# Mutational analysis of a minibinder against a PTS EIIB domain

The target was a PTS EIIB type-3 domain-containing protein from Clostridium.

Target sequence: MVNILVLCAGGMTSSLFVSKIVSEANKLGYNSTMEILSNKHKEDLDDKAIRFYYGGASLNKVNIKAQEEFYKTVKFVFLAPQVKYAFNDISEALKIYDIPCKVIDSMAFGRMNGKWVIDTLVDCRILAV

Starting binder sequence: SVEEFFREFLRMARRYEKAVGGKLTEEVEEDFAYIVLGYPRALEELFPDPEELPKARREFLELLKREAEETGSKHLKFAVRVVEAFLKEN

Here is the predicted structure of the unmutated complex.
Amino acid sequence: MVNILVLCAGGMTSSLFVSKIVSEANKLGYNSTMEILSNKHKEDLDDKAIRFYYGGASLNKVNIKAQEEFYKTVKFVFLAPQVKYAFNDISEALKIYDIPCKVIDSMAFGRMNGKWVIDTLVDCRILAV
Amino acid sequence: SVEEFFREFLRMARRYEKAVGGKLTEEVEEDFAYIVLGYPRALEELFPDPEELPKARREFLELLKREAEETGSKHLKFAVRVVEAFLKEN
């Protein structure tokens, strides 16, 4: 399972944008689903499936540590551009677990361009071509 | 609802305004305009019915105009102009 987080200003915005990401991924032949970021973890046996977790940008060292076993499975964290002001704090908290963090391009967000996210994951070798 | 979606937008916009120190430079305008555009575009996912989508977008704009007037925020006034332009083209 490839676990990816997409964090926005709020739950409604994150779910809508992530639905575009999942749609684009599946059009490209990936096996992707979306799930709300929570305190519960679902075990999955498909190492090639992608799960996009969506939620608000409230990550810190404390809540990451509280779910340490889950965050050890996270491959990438995206921040929507409207929460870019939290990038330094969140990326530093993620660095302890070697989790890459990137701000989504504001134009990609404004156009609801989910392909930008998929292309980034391919460029970073998180996803195979 | 449109009102719930607008409240999420409003919380974001007020935080963004604080994060940029109340500034509305050319760089801030370009960045914020793209951020703002994502919201009326995303309403399509909440209101996929082509008869309801324009109504929802106009309601979003009216809530935004009210808030911009009540607060006097130049960022919200700028967002009004961005959404108005979006609606003329869409």
């Amino acid at each position: 399972m490839v676990n990816i987080l997409v964090l926005c200003a709020g739950g409604m915005t994150s779910s809508l944008f992530v639905s575009k990401i999942v749609s684009e991924a599946n059009k490209l032949g990936y096996n992707s689903t979306m799930e709300i970021l929570s305190n519960k973890h679902k075990e999955d046996l498909d190492d090639k499936a992608i799960r996009f977790y969506y939620g608000g940008a409230s990550l810190n060292k404390v809540n990451i540590k509280a779910q340490e076993e889950f965050y050890k499975t996270v491959k990438f964290v995206f921040l929507a551009p409207q929460v870019k002001y939290a990038f330094n704090d969140i990326s530093e908290a993620l660095k302890i677990y070697d989790i890459p963090c990137k701000v989504i391009d504001s134009m990609a967000f404004g156009r609801m361009n989910g392909k930008w996210v998929i292309d980034t994951l391919v460029d970073c070798r998180i996803l195979a071509v | 609802s449109v009102e719930e979606f607008f409240r999420e937008f409003l919380r974001m916009a007020r935080r963004y305004e604080k994060a940029v120190g109340g500034k509305l430079t050319e760089e801030v305008e370009e960045d914020f305009a793209y951020i703002v555009l994502g919201y009326p575009r995303a309403l399509e996912e909440l209101f996929p019915d082509p008869e309801e989508l324009p109504k929802a977008r106009r309601e979003f704009l009216e809530l935004l105009k009210r808030e911009a007037e009540e607060t006097g925020s130049k960022h919200l006034k700028f967002a009004v102009r961005v959404v108005e332009a979006f609606l003329k083209e869409n």

Every structure and outcome below was computed, and none rests on a binding measurement.

## 1. F5V/Y34R

The F5V/Y34R mutant was predicted to bind far worse than the starting design, which remained the template. Binder F5 had rested against target M12 and L16, and binder Y34 against target S106 and M107. The mutant could not be placed reliably on the target. Removing aromatic rings from these largely nonpolar contacts probably cost packing, though the two effects could not be separated.

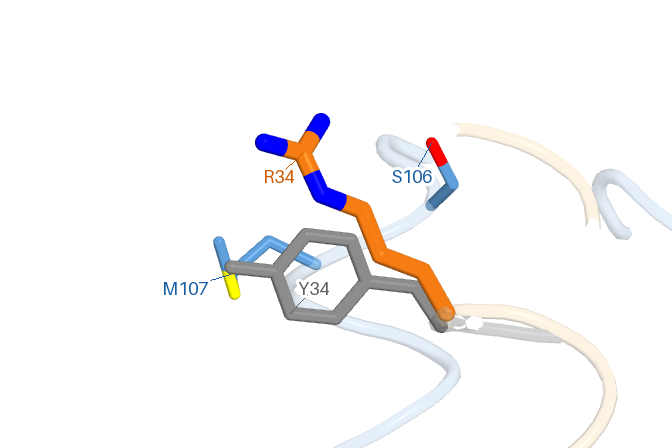
Y34R beside target S106 and M107, with the old side chain gray, the new one orange and target residues blue. Dashes in these pictures mark polar contacts in a single prediction; the text goes by what most predictions agree on, which may be fewer bonds.

## 2. I35L/R41Y

I35L/R41Y underperformed badly in silico and gave no dependable complex. In the template's second helix, I35 lay against target P81 and Q82, while R41 hydrogen-bonded to the backbone of target G110 and leaned on R111 and M112. Leucine branches differently from isoleucine, and tyrosine lacks arginine's flexible, charged donor group, so either could have spoiled the fit.

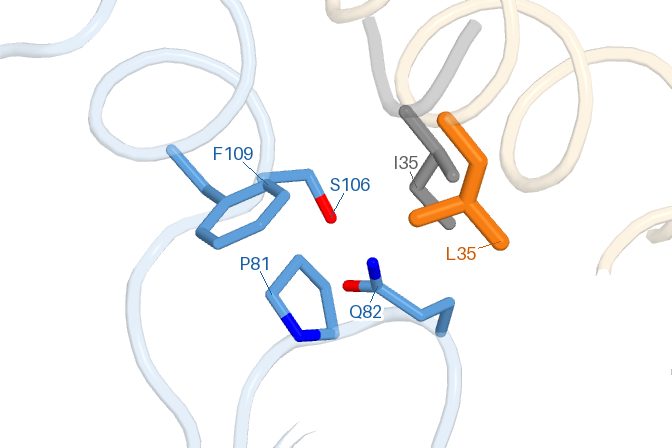
I35L with target P81, Q82, S106 and F109.

## 3. E26P/Y34W

Computed binding went up with E26P/Y34W, and this mutant became the template. Binder W34 kept the tyrosine's contacts with target S106 and M107 and also reached R111, plausibly because the larger indole covered more surface. Binder position 26 made no lasting contact before or after, although proline might have stiffened the start of the second helix.

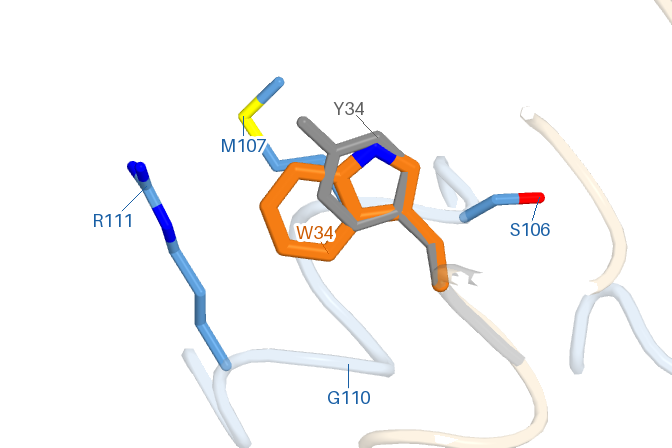
Y34W with target S106, M107, G110 and R111.

## 4. E8R/I35V/Y39F/L46N

By the model, E8R/I35V/Y39F/L46N was much less likely to bind, and its position on the target was uncertain. Binder E8 had hydrogen-bonded to the backbone of target M12 and T13 and to the T13 side chain, a site apparently suited to an acceptor such as carboxylate. Arginine offers only donors. Y39F also removed the hydroxyl bonded to target Q82, while I35V and L46N reduced nonpolar bulk at the interface.

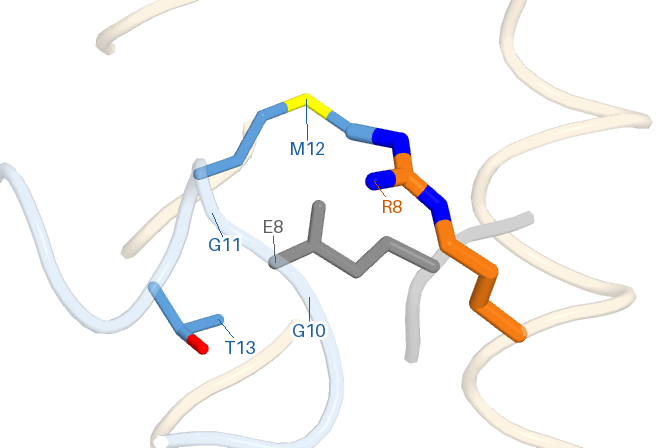
E8R with target G10, G11, M12 and T13.

## 5. E4Y/E8L/I35P/L37V

E4Y/E8L/I35P/L37V was predicted to be very harmful, with no trustworthy binding mode. Leucine could not reproduce the hydrogen bonds of binder E8, and proline at position 35 risked distorting the helix facing target P81 and Q82. Binder E4 and L37 had only grazed target M12 and G110, respectively, making them less obvious suspects.

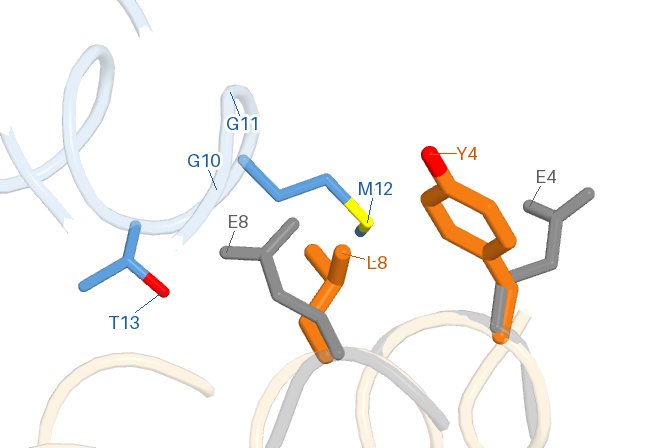
E8L and E4Y, overlaid on the template's pose, with target G10, G11, M12 and T13.

## 6. R14L/L37R

Computed binding fell steeply with R14L/L37R, for which no convincing complex emerged. Binder R14 had made no persistent contact, and L37 had only brushed target G110. These contacts did not explain the loss.

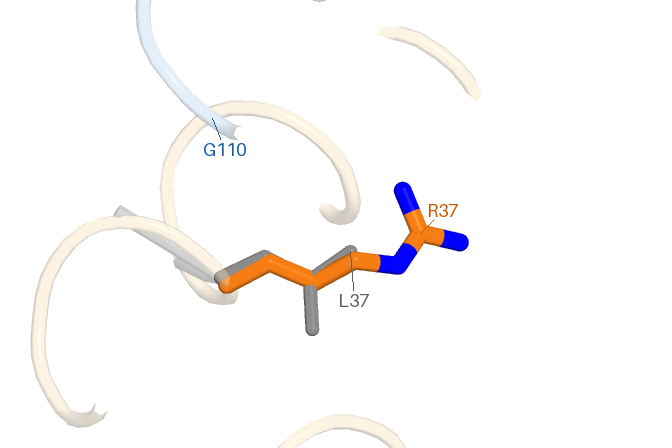
L37R, overlaid on the template's pose, near target G110.

## 7. E8V/D31Q

The E8V/D31Q mutant was predicted to bind far worse and could not be positioned with confidence. Binder D31 had formed a salt bridge with target K84 and a hydrogen bond with S106. Glutamine removed that charge, while valine removed the acceptor facing target M12 and T13. Losing acidic anchors on both binder helices was a likely cause.

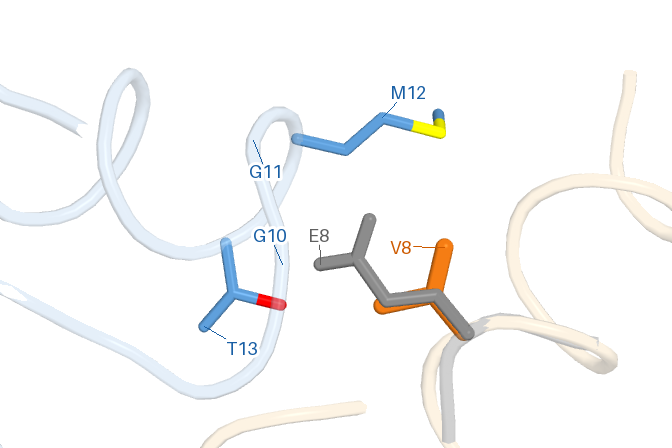
E8V, overlaid on the template's pose, with target G10, G11, M12 and T13.

## 8. E4A/L37R

E4A/L37R outperformed the template in silico and replaced it. Binder A4 only skimmed target M12, and R37 only skimmed G110, just as their predecessors had, so the contacts left the gain unexplained. Because L37R also appeared in mutant 6, that earlier loss probably arose from R14L or from the pairing.

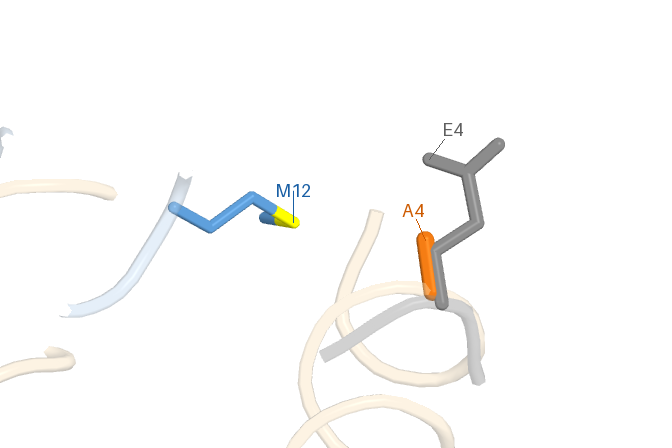
E4A near target M12.

## 9. F5L/A19Q/I35A/L46F

F5L/A19Q/I35A/L46F was much less likely to bind, by the model, and yielded no reliable arrangement. The mutations shrank binder F5, beside target M12 and L16, and I35, beside P81 and Q82. They also enlarged binder A19, against target Y85, and L46, against L16. Some mixture of gaps and crowding may have resulted.

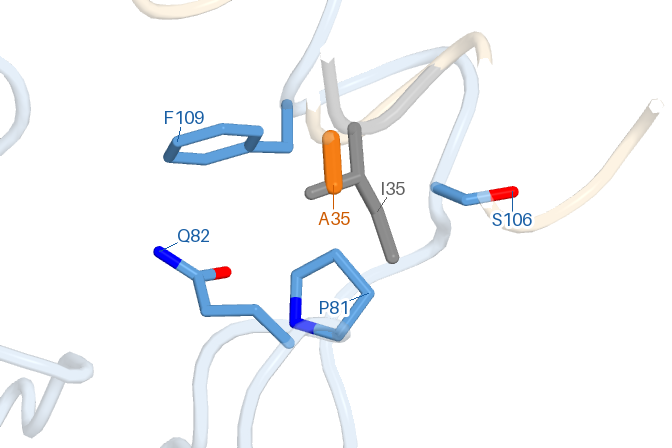
I35A, overlaid on the template's pose, with target P81, Q82, S106 and F109.

## 10. V2P/A19G/P40A/D49S

V2P/A19G/P40A/D49S was predicted to bind better and became the template. Binder G19 retained only a faint contact with target Y85, and the other mutated positions had no stable contact before or after. Elsewhere, binder Y16 settled against target Q82, D31 fitted more closely against S106, and E8 shifted from G10 to G11, while binder A42 left target L16 and M112. Removing proline from within the second helix might have allowed this adjustment, but no mutation was isolated.

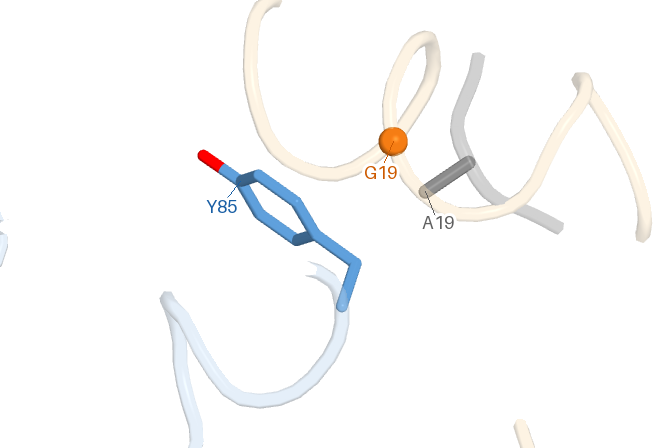
A19G near target Y85.

## 11. R11K/M12N/R15W/D31T

R11K/M12N/R15W/D31T underperformed by a wide margin in silico. Binder N12 kept the methionine's contacts with target A9 and Q82 and added hydrogen bonds to both. Binder W15 lay against target A9 and V83, and K11 grazed A9. Binder T31, however, lost the K84 salt bridge and the S106 hydrogen bond. The new contacts apparently could not offset losing the aspartate, the methionine's nonpolar bulk, or both.

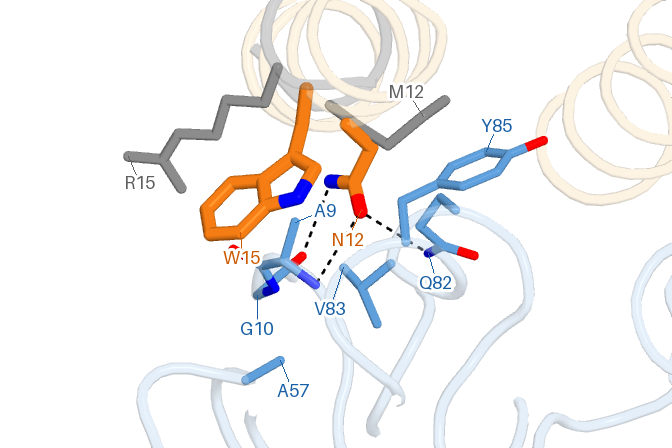
M12N and R15W with target residues including A9, Q82, V83 and Y85.

## 12. E8K/M12N

Computed binding dropped sharply with E8K/M12N. Binder K8 made no lasting contact, abandoning the glutamate's hydrogen bonds to target M12 and T13. Binder N12 again bonded to target A9 and Q82, and binder R15 gained contact with target V83, as did Y16 and V20 with Y85. D31 loosened against target S106. The loss was consistent with a need for carboxylate at position 8, although M12N may have contributed.

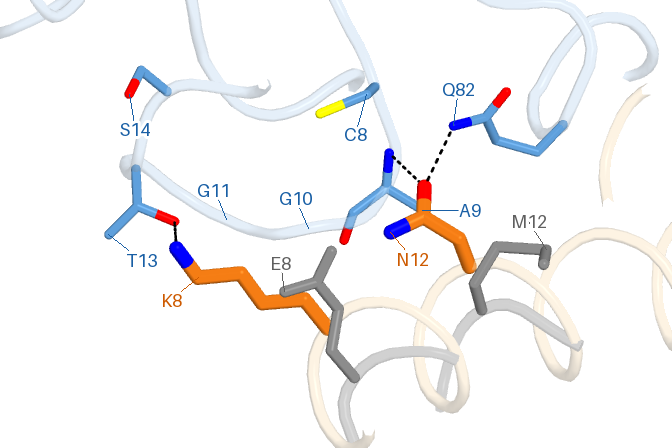
E8K and M12N with target residues including A9, G10, G11, T13 and Q82.

## 13. K74P/F78L

K74P/F78L was predicted to be harmless but brought no clear gain, so the template was kept. Both positions lay in the binder's fourth helix, away from the target. A salt bridge appeared between binder E27 and target K84 without evident benefit.

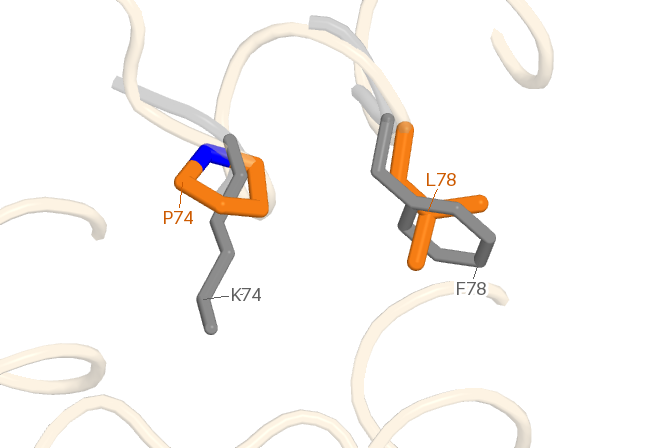
K74P and F78L, with no target residue close enough to draw.

## 14. E51D/H75F

With E51D/H75F, computed binding stayed about level and the template was unchanged. Neither the binder's loop position 51 nor its fourth-helix position 75 engaged the target, before or after. Binder E27 again paired with target K84, and E45 lay closer against target K20, seemingly to little effect.

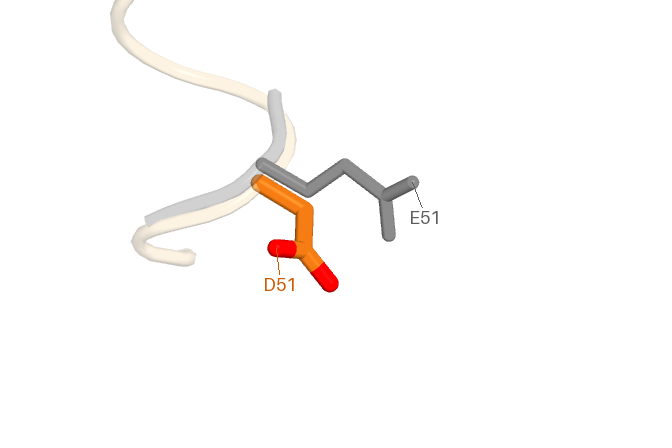
E51D, with no target residue close enough to draw.

## 15. K74P/L87F

K74P/L87F performed about as well as the template in silico and was not carried forward. Both mutations were in the fourth helix, outside the interface. Binder D31 traded close contact with target S106 for K84, and A42 met target T13, shifts that appeared to matter little.

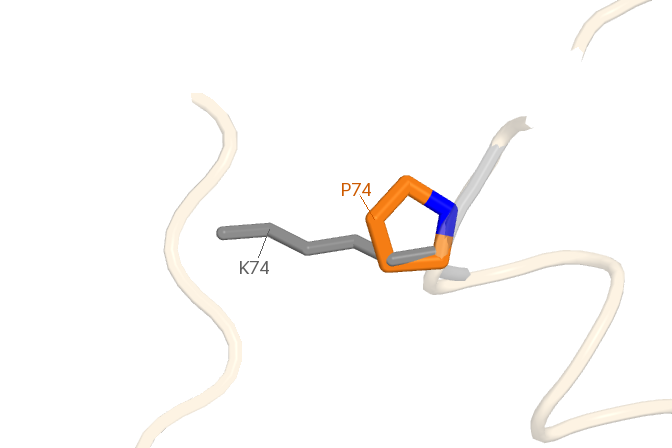
K74P, with no target residue close enough to draw.

## 16. E8R/W34Y/Y39F/E44D

E8R/W34Y/Y39F/E44D was predicted to bind far worse, and no credible complex was obtained. It removed the binder's carboxylate facing target M12 and T13, the indole that reached R111 and the hydroxyl bonded to Q82. Binder E44 had made no regular contact. Tyrosine at position 34 had supported the starting interface, so E8R and Y39F, both shared with mutant 4, were the stronger suspects.

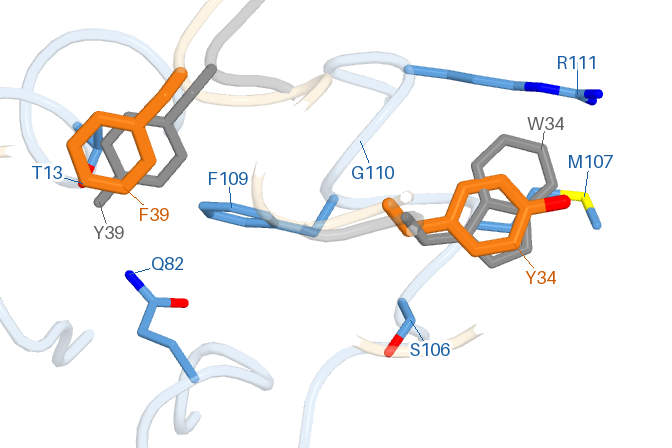
W34Y and Y39F with target residues including T13, Q82, S106, M107, F109 and R111.

## 17. W34S/I35Y

By the model, W34S/I35Y was far less likely to bind, with no well-defined placement. Serine was probably too small to cover target S106, M107 and R111 as the binder's tryptophan had. Tyrosine, conversely, may have overfilled the space that binder I35 occupied beside target P81 and Q82.

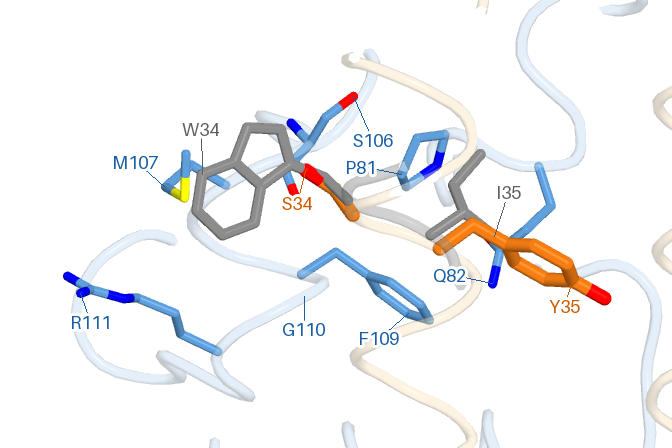
W34S and I35Y with target residues including P81, Q82, S106, M107 and R111.

## 18. E8N/I35V/R41A/E45T

E8N/I35V/R41A/E45T was predicted to be harmful, though less severely than the other unfavorable mutants. Binder N8 hydrogen-bonded to the backbone of target G10 instead of M12 and T13, and V35 still lay against target P81 and Q82. Binder A41 lost the arginine's hold on target G110, R111 and M112, while T45 kept L16 but lost the K20 salt bridge. Binder Y39 also lost its bond to target Q82, and Y16 gained contact with Y85. The retained packing may have limited the damage.

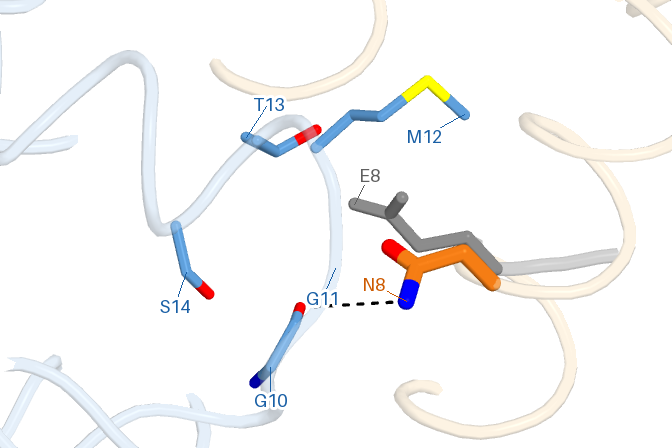
E8N with target G10, G11, M12, T13 and S14.

## 19. M12Q/R15N/Y39R/E45Q

Computed binding went down markedly with M12Q/R15N/Y39R/E45Q, and the mode of binding was left uncertain. Glutamine made binder position 12 polar beside target A9 and Q82, and neutralized position 45 opposite target K20. Y39R removed the ring lying against target T13 and F109, along with the hydroxyl bonded to Q82. Binder R15 had only brushed target Y85, so the other mutations offered likelier explanations.

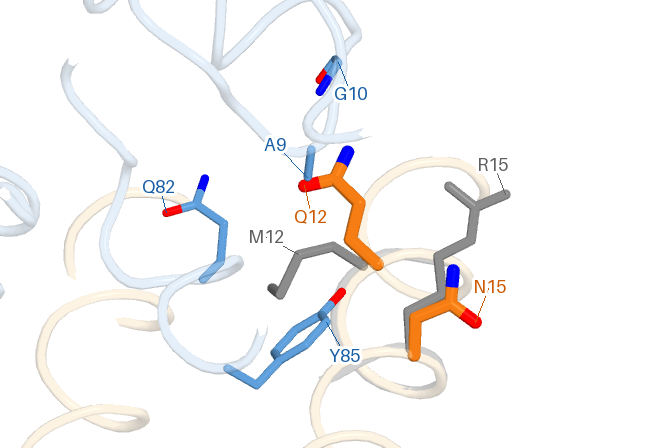
M12Q and R15N, overlaid on the template's pose, with target A9, G10, Q82 and Y85.

## The best design and the target's preferences

Mutant 10 was the best design overall. It carried V2P/E4A/A19G/E26P/Y34W/L37R/P40A/D49S, had a confidently modelled interface and was predicted to bind far better than the starting design.

Final binder sequence: SPEAFFREFLRMARRYEKGVGGKLTPEVEEDFAWIVRGYARALEELFPSPEELPKARREFLELLKREAEETGSKHLKFAVRVVEAFLKEN

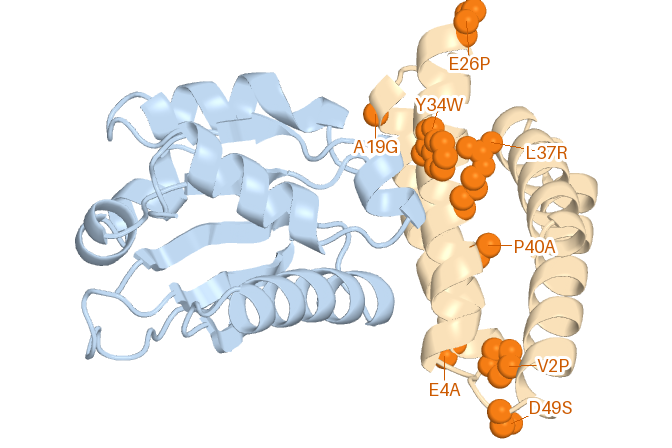
The final complex, with the target pale blue, the binder pale orange and side chains that differ from the start as orange spheres.

The binder's first two helices carried the interface. Since mutations always came in groups, the preference at each position was an inference.

Among the polar contacts, the predictions favored glutamate at binder position 8, accepting hydrogen bonds from target M12 and T13, and aspartate at 31, pairing with target K84 and S106. They also favored keeping binder R41 against the backbone of target G110, and binder E45 opposite target K20.

For packing, they favored a large aromatic at binder position 34, preferably tryptophan, over target S106, M107 and R111. Isoleucine suited position 35, against target P81 and Q82, and tyrosine suited 39, with its ring on target T13 and F109 and its hydroxyl bonded to Q82. Methionine was preferred at binder position 12, beside target A9 and Q82, with binder Y16 also meeting Q82, and F5 and L46 covering target M12.

The changes to avoid, by the model, were replacing binder E8 or D31, resizing or reshaping I35, removing the ring at 34 or the hydroxyl at 39, and making position 12 polar, even where that added hydrogen bonds. Mutations in the distant fourth helix made little difference. The predictions favored leaving the central contacts intact, enlarging the aromatic at position 34 and refining the positions around them.